Shaping a nanobody against a DUF1843 protein

The target is a DUF1843 domain-containing protein from Hyphomicrobiales: MKKSQPVHPIVGTVSHATQTELQRLAMMMMQLDMAVAMAREKGLLEAQGTLELALAEARRARDRLLQ

The starting binder is a nanobody of 126 residues: QVQLVESGGGSVQAGGSLRLSCAASGNLNSDTMVGWFRQAPGKEREGVAALDLSVDMTYYADSVKGRFTVSLDNAKNTVYLQMNSLKPEDTALYYCAAMYWYSDGSSGSERSKSYWGQGTQVTVSA

Here is the predicted structure of the unmutated complex.
């Protein structure tokens, strides 16, 4: 199977502190994704939009850790 | 459009094992995080485990650490949840979701799209 490079480089020397922060951000992104789904199911369009912005901010925070 | 199909649910005695599958119709790549979620009757949906493909890391809720393992079969475009040492409190409808990230290209703004499966039932009897 051909291995392709990821879109974001995997950091081979990520510190333990950075790994812990990545763990917390991943769990936060899962929580936010569930909240988006709930808002969508209930037709809460304004809440859905706000939650999607928060999810985007969490993603950007993760990207900064990967620099 | 991405479709996710869960399978592998069923009934098992406490202490048993099950392996759930989440087959994706779209490519799972480095801009994807796949999560497993569950919802027990009368409770809110909760995150159980995730595979973050951008950093090749896995994450687990405290309640399942050491018992559940998430993995990927790239050739089959399928994410697995191996559930060992099952307890009655693990009884729930289990969902997978794939969160895709992309840039709209203009201001470096990040966008996301999440796709959810329909769920597979896991029942653990005492």
């Amino acid at each position: 199977m051909k291995k392709s490079q990821p879109v974001h480089p995997i950091v081979g020397t990520v510190s333990h502190a950075t790994q812990t922060e990545l763990q917390r951000l991943a769990m936060m992104m899962m929580q936010l994704d569930m909240a988006v789904a709930m808002a969508r199911e209930k037709g809460l369009l304004e809440a859905q939009g706000t939650l999607e912005l928060a999810l985007a901010e969490a993603r950007r925070a993760r990207d900064r850790l990967l620099q | 459009q991405v479709q996710l199909v869960e399978s592998g649910g069923g009934s098992v005695q406490a202490g048993g094992s099950l392996r759930l599958s989440c087959a994706a119709s779209g490519n799972l790549n480095s801009d994807t995080m796949v999560g497993w979620f569950r919802q027990a009757p009368g409770k809110e949906r909760e995150g159980v485990a995730a595979l973050d493909l951008s950093v090749d890391m896995t994450y687990y809720a405290d309640s399942v650490k050491g018992r559940f393992t998430v993995s990927l079969d790239n050739a089959k475009n399928t994410v697995y949840l191996q559930m060992n040492s099952l307890k009655p409190e693990d009884t729930a409808l289990y969902y997978c979701a794939a969160m895709y990230w992309y840039s709209d290209g203009s201001s470096g703004s990040e966008r996301s799209k999440s796709y959810w499966g329909q769920g597979t039932q896991v029942t653990v009897s005492a």

The site is helical. Target Leu22, Ala26, Met29, Met30, Met34 and Leu55 offer a nonpolar surface, alongside charged residues such as Asp33, Glu52, Arg59 and Arg62. The nanobody meets it with its three binding loops, CDR1 to CDR3, and part of its framework. Numbering runs sequentially along each chain and follows no antibody scheme.

Every structure and every change in binding here is computed, and none has been checked by experiment. Each candidate makes swaps in the template, the best binder so far.

Q: Does the M57K candidate, altered in CDR2, outperform the starting template?

A: No, it is predicted to underperform. Binder Met57 rests against target Gln19 and Leu22, and with lysine there the binder cannot be placed reliably. A charge probably makes a poor neighbour for that leucine.

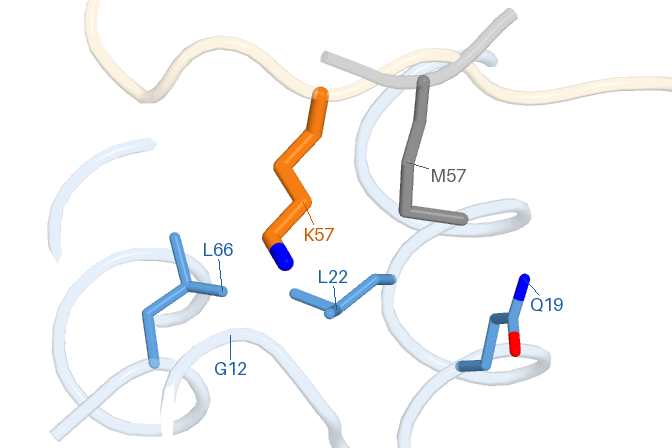
M57K, with the old side chain in gray, the new one in orange, and target Gln19, Leu22 and Leu66 in blue. Throughout, dashed lines are the polar contacts of just the one model drawn; the text goes by what most predictions agree on, which may be fewer bonds.

Q: Does pairing D31W in CDR1 with D52Y in CDR2 gain or lose affinity?

A: It loses a great deal of predicted affinity. Binder Asp31 and Asp52 form salt bridges with target Arg59 and Arg62, respectively. Neutral rings cannot replace that charge pairing, which may be why no dependable binding arrangement emerges.

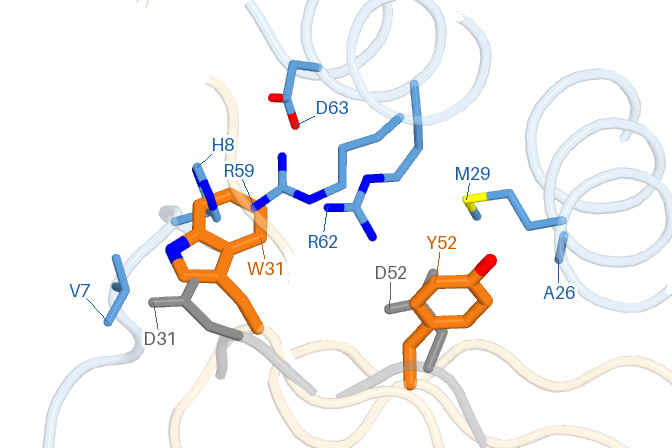
D31W and D52Y laid onto the template's pose, near target Arg59 and Arg62.

Q: Is S54G in CDR2, with K113R in CDR3, enhancing, neutral or detrimental?

A: Strongly enhancing, by prediction, and this becomes the template. Binder Ser54 hydrogen-bonds to target Arg62, which glycine only grazes, while the backbone of binder Tyr60 gains a hydrogen bond to target Gln23. Neither residue at binder position 113 holds a lasting contact. Glycine may let CDR2 settle better, but the two swaps cannot be credited separately.

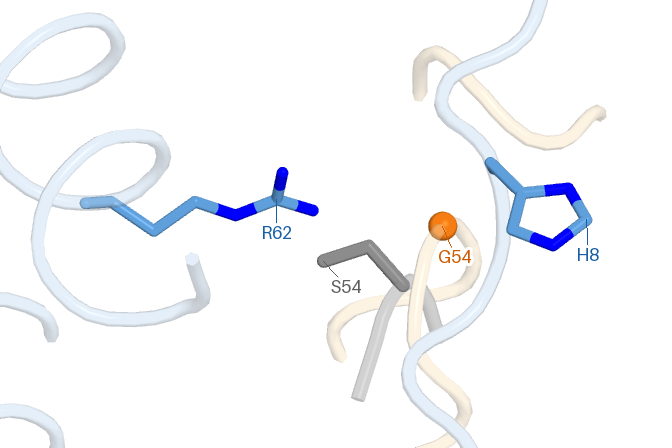
S54G beside target His8 and Arg62.

Q: Does a candidate with M33L and G35K, both in CDR1, outperform the template?

A: No, they are predicted to perform alike, so the template stays. Binder Leu33 lies against target Met29 as methionine does. Binder Lys35 presses on target Met30, which glycine hardly reaches, and forms a salt bridge with target Asp33. The cost of stripping water from those charges may cancel the benefit.

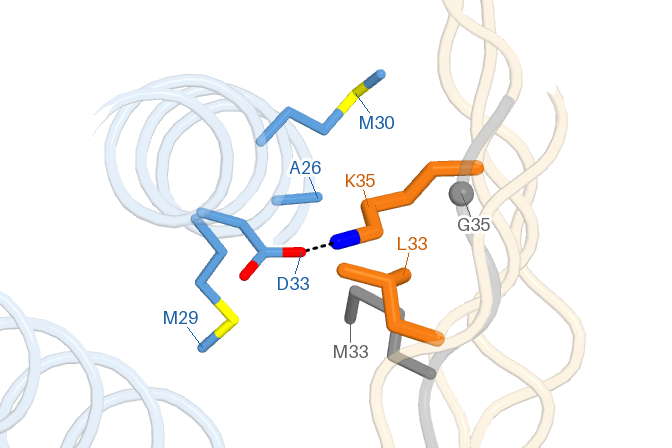
M33L and G35K with target Met29, Met30 and Asp33.

Q: Can you tell me whether V55A, in CDR2, gains or loses affinity?

A: Neither, as modelled, and the swap is not kept. Alanine still reaches target Leu66, which suggests that a small nonpolar side chain suffices here.

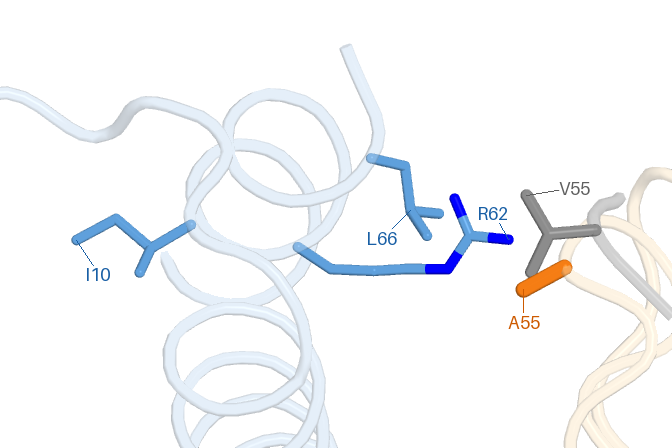
V55A near target Ile10, Arg62 and Leu66.

Q: How would you classify D31F combined with G105P in CDR3?

A: Severely detrimental to predicted binding, with no trustworthy placement on the target. Phenylalanine cannot keep binder Asp31's salt bridge to target Arg59. Binder Gly105 has no regular partner on the target, but proline could distort its loop, so either swap may be responsible.

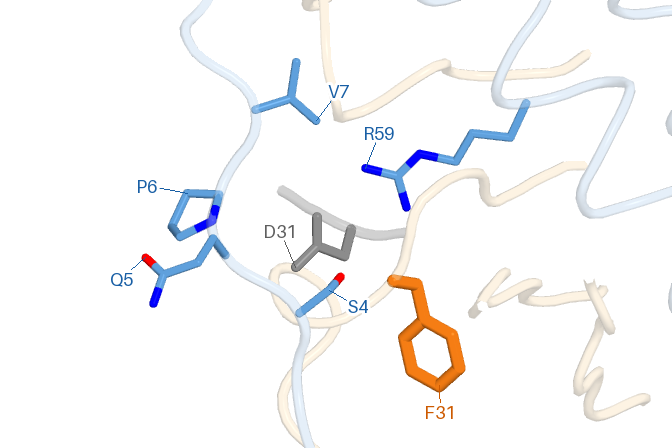
D31F laid onto the template's pose, near target Pro6, Val7 and Arg59.

Q: Does G54R, together with S103N in CDR3, outperform the template?

A: No, it is expected to underperform. Binder Arg54 reaches much further than glycine, touching target His8 and forming a salt bridge with target Asp63. It also brings positive charge close to target Arg59 and Arg62, and that repulsion plausibly outweighs the additions. Binder position 103 has no stable contact before or after.

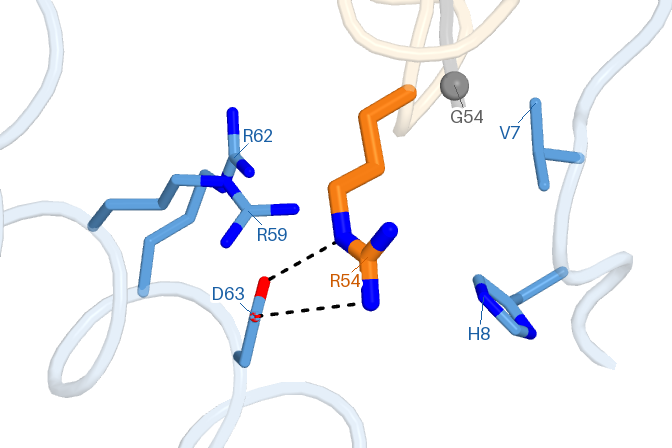
G54R among target His8, Arg59, Arg62 and Asp63.

Q: Does V55Q gain or lose affinity?

A: It loses heavily in the prediction. Glutamine keeps valine's contact with target Leu66, but the salt bridge from binder Asp31 to target Arg59 disappears. Since alanine is tolerated here, the likely trouble is glutamine's length or polarity.

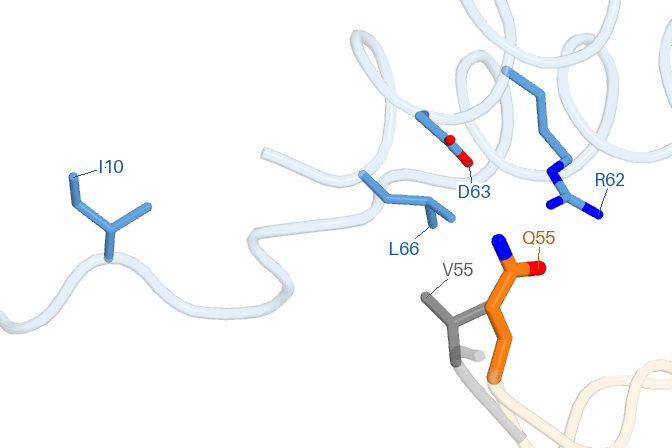
V55Q near target Arg62, Asp63 and Leu66.

Q: Are the CDR3 swaps M99I and W101F together enhancing, neutral or detrimental?

A: Enhancing, as computed, and both enter the template. Binder Ile99 keeps methionine's contacts with target Asp33 and Leu55. Where tryptophan lies on target Met29 and Arg59, phenylalanine lies on target Leu55, Ala56 and Arg59. Binder Asp52 also gains a salt bridge to target Arg59, and binder Ser112 a hydrogen bond to the backbone of target Glu52. The more compact pair may fit this helix better, though neither swap is tested alone.

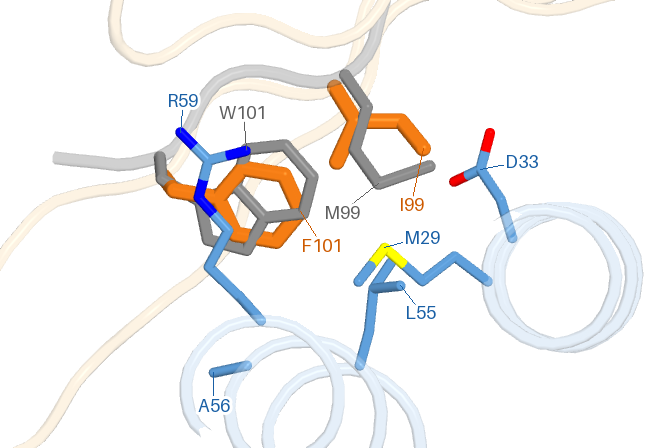
M99I and W101F with target Asp33, Leu55, Ala56 and Arg59.

Q: Does a candidate with F101G and S103T outperform this template?

A: No, it is predicted to fall far short, and its position on the target is uncertain. Glycine removes the ring that covers target Leu55, Ala56 and Arg59. That seems the likelier cause, since binder Ser103 has no consistent contact to lose.

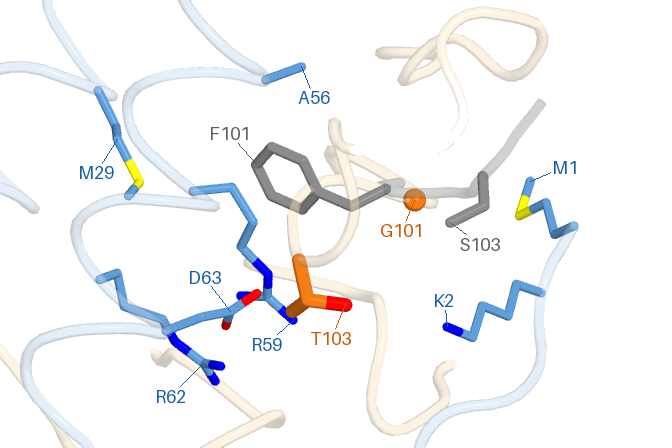
F101G and S103T laid onto the template's pose, near target Ala56, Arg59 and Arg62.

Q: Would you expect D31F with G54V to gain or lose affinity?

A: It loses much predicted affinity, and no reliable complex results. In this template binder Asp31 only brushes target Arg59, while the backbone of binder Gly54 hydrogen-bonds to target His8. Lost charge, a crowded CDR2 or both could be to blame.

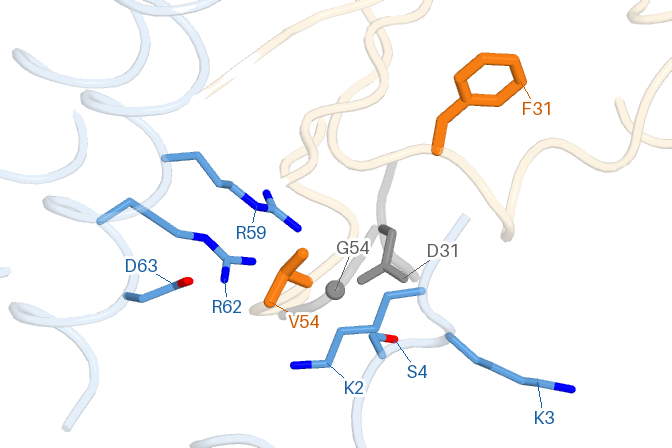
D31F and G54V laid onto the template's pose, near target Arg59, Arg62 and Asp63.

Q: Is S112A, in CDR3, enhancing, neutral or detrimental?

A: Enhancing, by prediction, and it joins the template. Serine leans on target Leu55 and hydrogen-bonds to the backbone of target Glu52, whereas alanine only skims them. Binder Arg113 now forms a salt bridge with that glutamate, and binder Asp52 and Val55 settle against target Arg62, although Asp52 gives up its bridge to target Arg59. Releasing a hydrogen bond seems to let the neighbours find better positions.

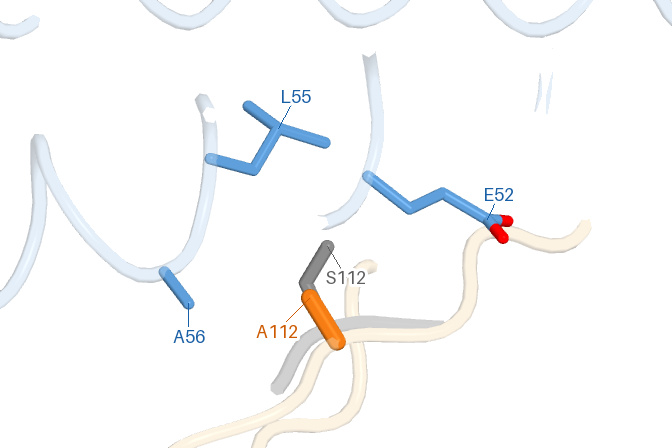
S112A beside target Glu52, Leu55 and Ala56.

Q: Does A50F in CDR2, with F101W, outperform the template?

A: No, its modelled binding is weaker. Binder Phe50 meets target Met30 as alanine does. Binder Trp101 trades target Ala56 for Met29 and hydrogen-bonds to the backbone of target Leu55. New salt bridges appear elsewhere, but binder Ser30, Tyr59 and Tyr60 lose their holds on target Arg59, Leu22 and Gln23, respectively. The added bulk may unseat these contacts.

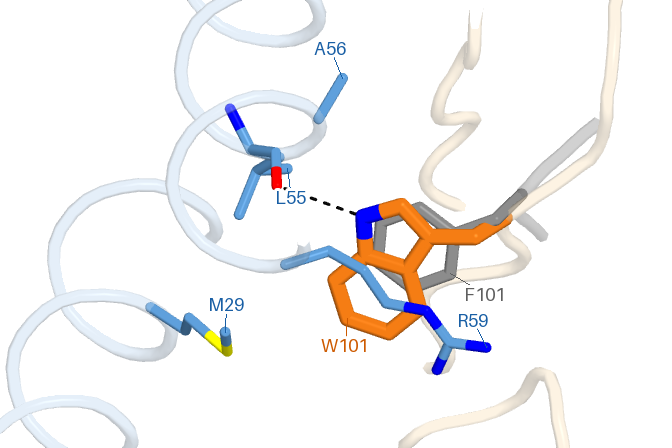
F101W with target Met29, Leu55, Ala56 and Arg59.

Q: Do the CDR2 swaps G54V and Y59W gain or lose affinity?

A: Together they lose predicted affinity. Binder Val54 meets target His8, where glycine just grazes target Arg62. Binder Trp59 leaves tyrosine's contact with target Leu22 and extends to target Met27 and Met30. Binder Ser30 and Tyr60 again lose their backbone hydrogen bonds to the target, and new ones from binder Val55 and Thr58 apparently do not compensate.

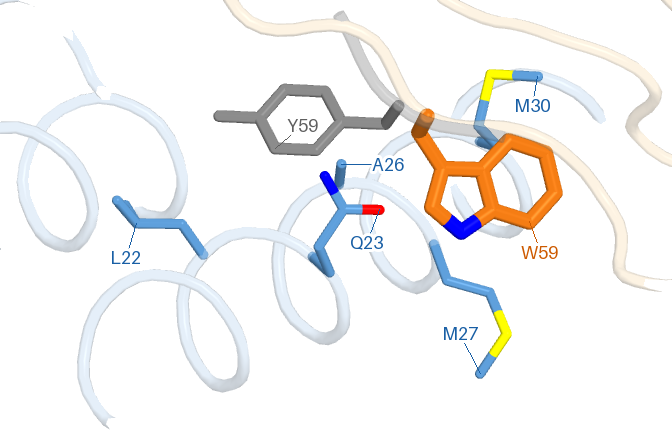
Y59W with target Leu22, Gln23, Ala26, Met27 and Met30.

Q: How would you classify D52G paired with F101S?

A: Severely detrimental, as computed, with no dependable placement on the target. Glycine removes binder Asp52's salt bridge to target Arg62, and serine removes the ring lying on target Leu55, Ala56 and Arg59. Both losses probably matter, but their shares are unknown.

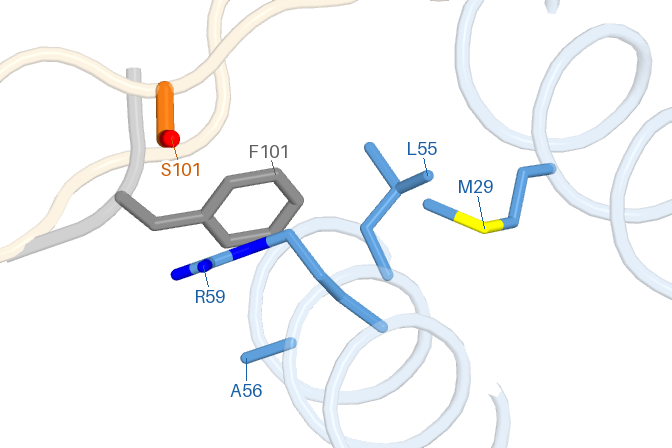
F101S with target Met29, Leu55, Ala56 and Arg59.

Q: Does Y59W, with A97F in CDR3, outperform the template?

A: No, it is predicted to underperform. Binder Ala97 scarcely reaches target Asp33, whereas binder Phe97 and Trp59 both press on target Met30, and the tryptophan drops tyrosine's contacts with target Leu22 and Gln23. The nanobody shifts on the target, perhaps to accommodate the large rings, and binder Tyr60 and Ser114 lose backbone hydrogen bonds to target Gln23 and Arg40.

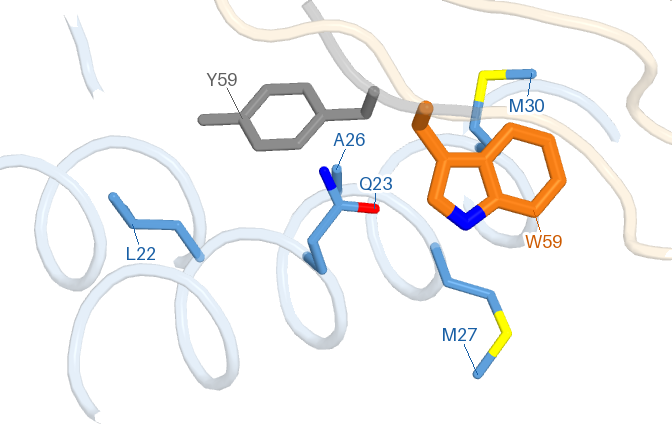
Y59W with target Leu22, Gln23, Ala26, Met27 and Met30.

The best design carries S54G, M99I, W101F, S112A and K113R, and is predicted to bind far better than the start, with a confidently modelled interface: QVQLVESGGGSVQAGGSLRLSCAASGNLNSDTMVGWFRQAPGKEREGVAALDLGVDMTYYADSVKGRFTVSLDNAKNTVYLQMNSLKPEDTALYYCAAIYFYSDGSSGSERARSYWGQGTQVTVSA

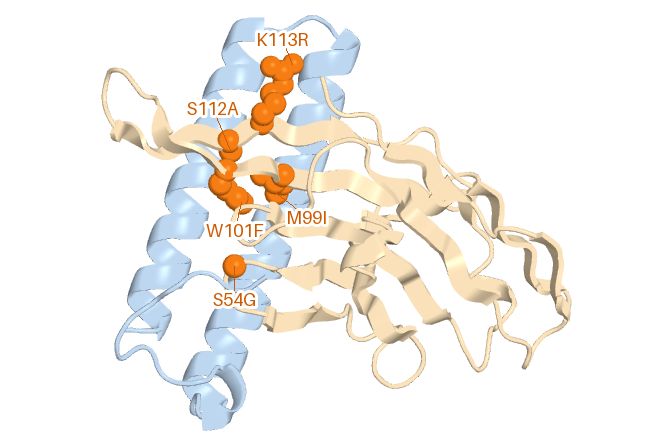
The final complex, with the target in pale blue, the binder in pale orange and the changed side chains as orange spheres.

What does this target want? The predictions favor nonpolar cover of fitting size: binder Met33, Phe37, Ala50 and Trp116 over target Met29, Met30 and Met34, binder Met57 and Tyr59 by target Leu22, and binder Ile99 and Phe101 by target Leu55. They favor acidic binder residues at 31, 52 and 110 facing target Arg59 and Arg62, and binder Arg113 opposite target Glu52. Small residues suit binder positions 54 and 112, and valine or alanine suits 55.

The predictions count against a long polar side chain at binder position 55 and a positive charge at 57. Candidates that strip the binder's aspartates at 31 or 52 or its ring at 101, or that add bulk at 50, 54, 59 or 97, also fare worse, although those swaps always come in pairs. A new contact seems to help only if it is worth more than what it disturbs.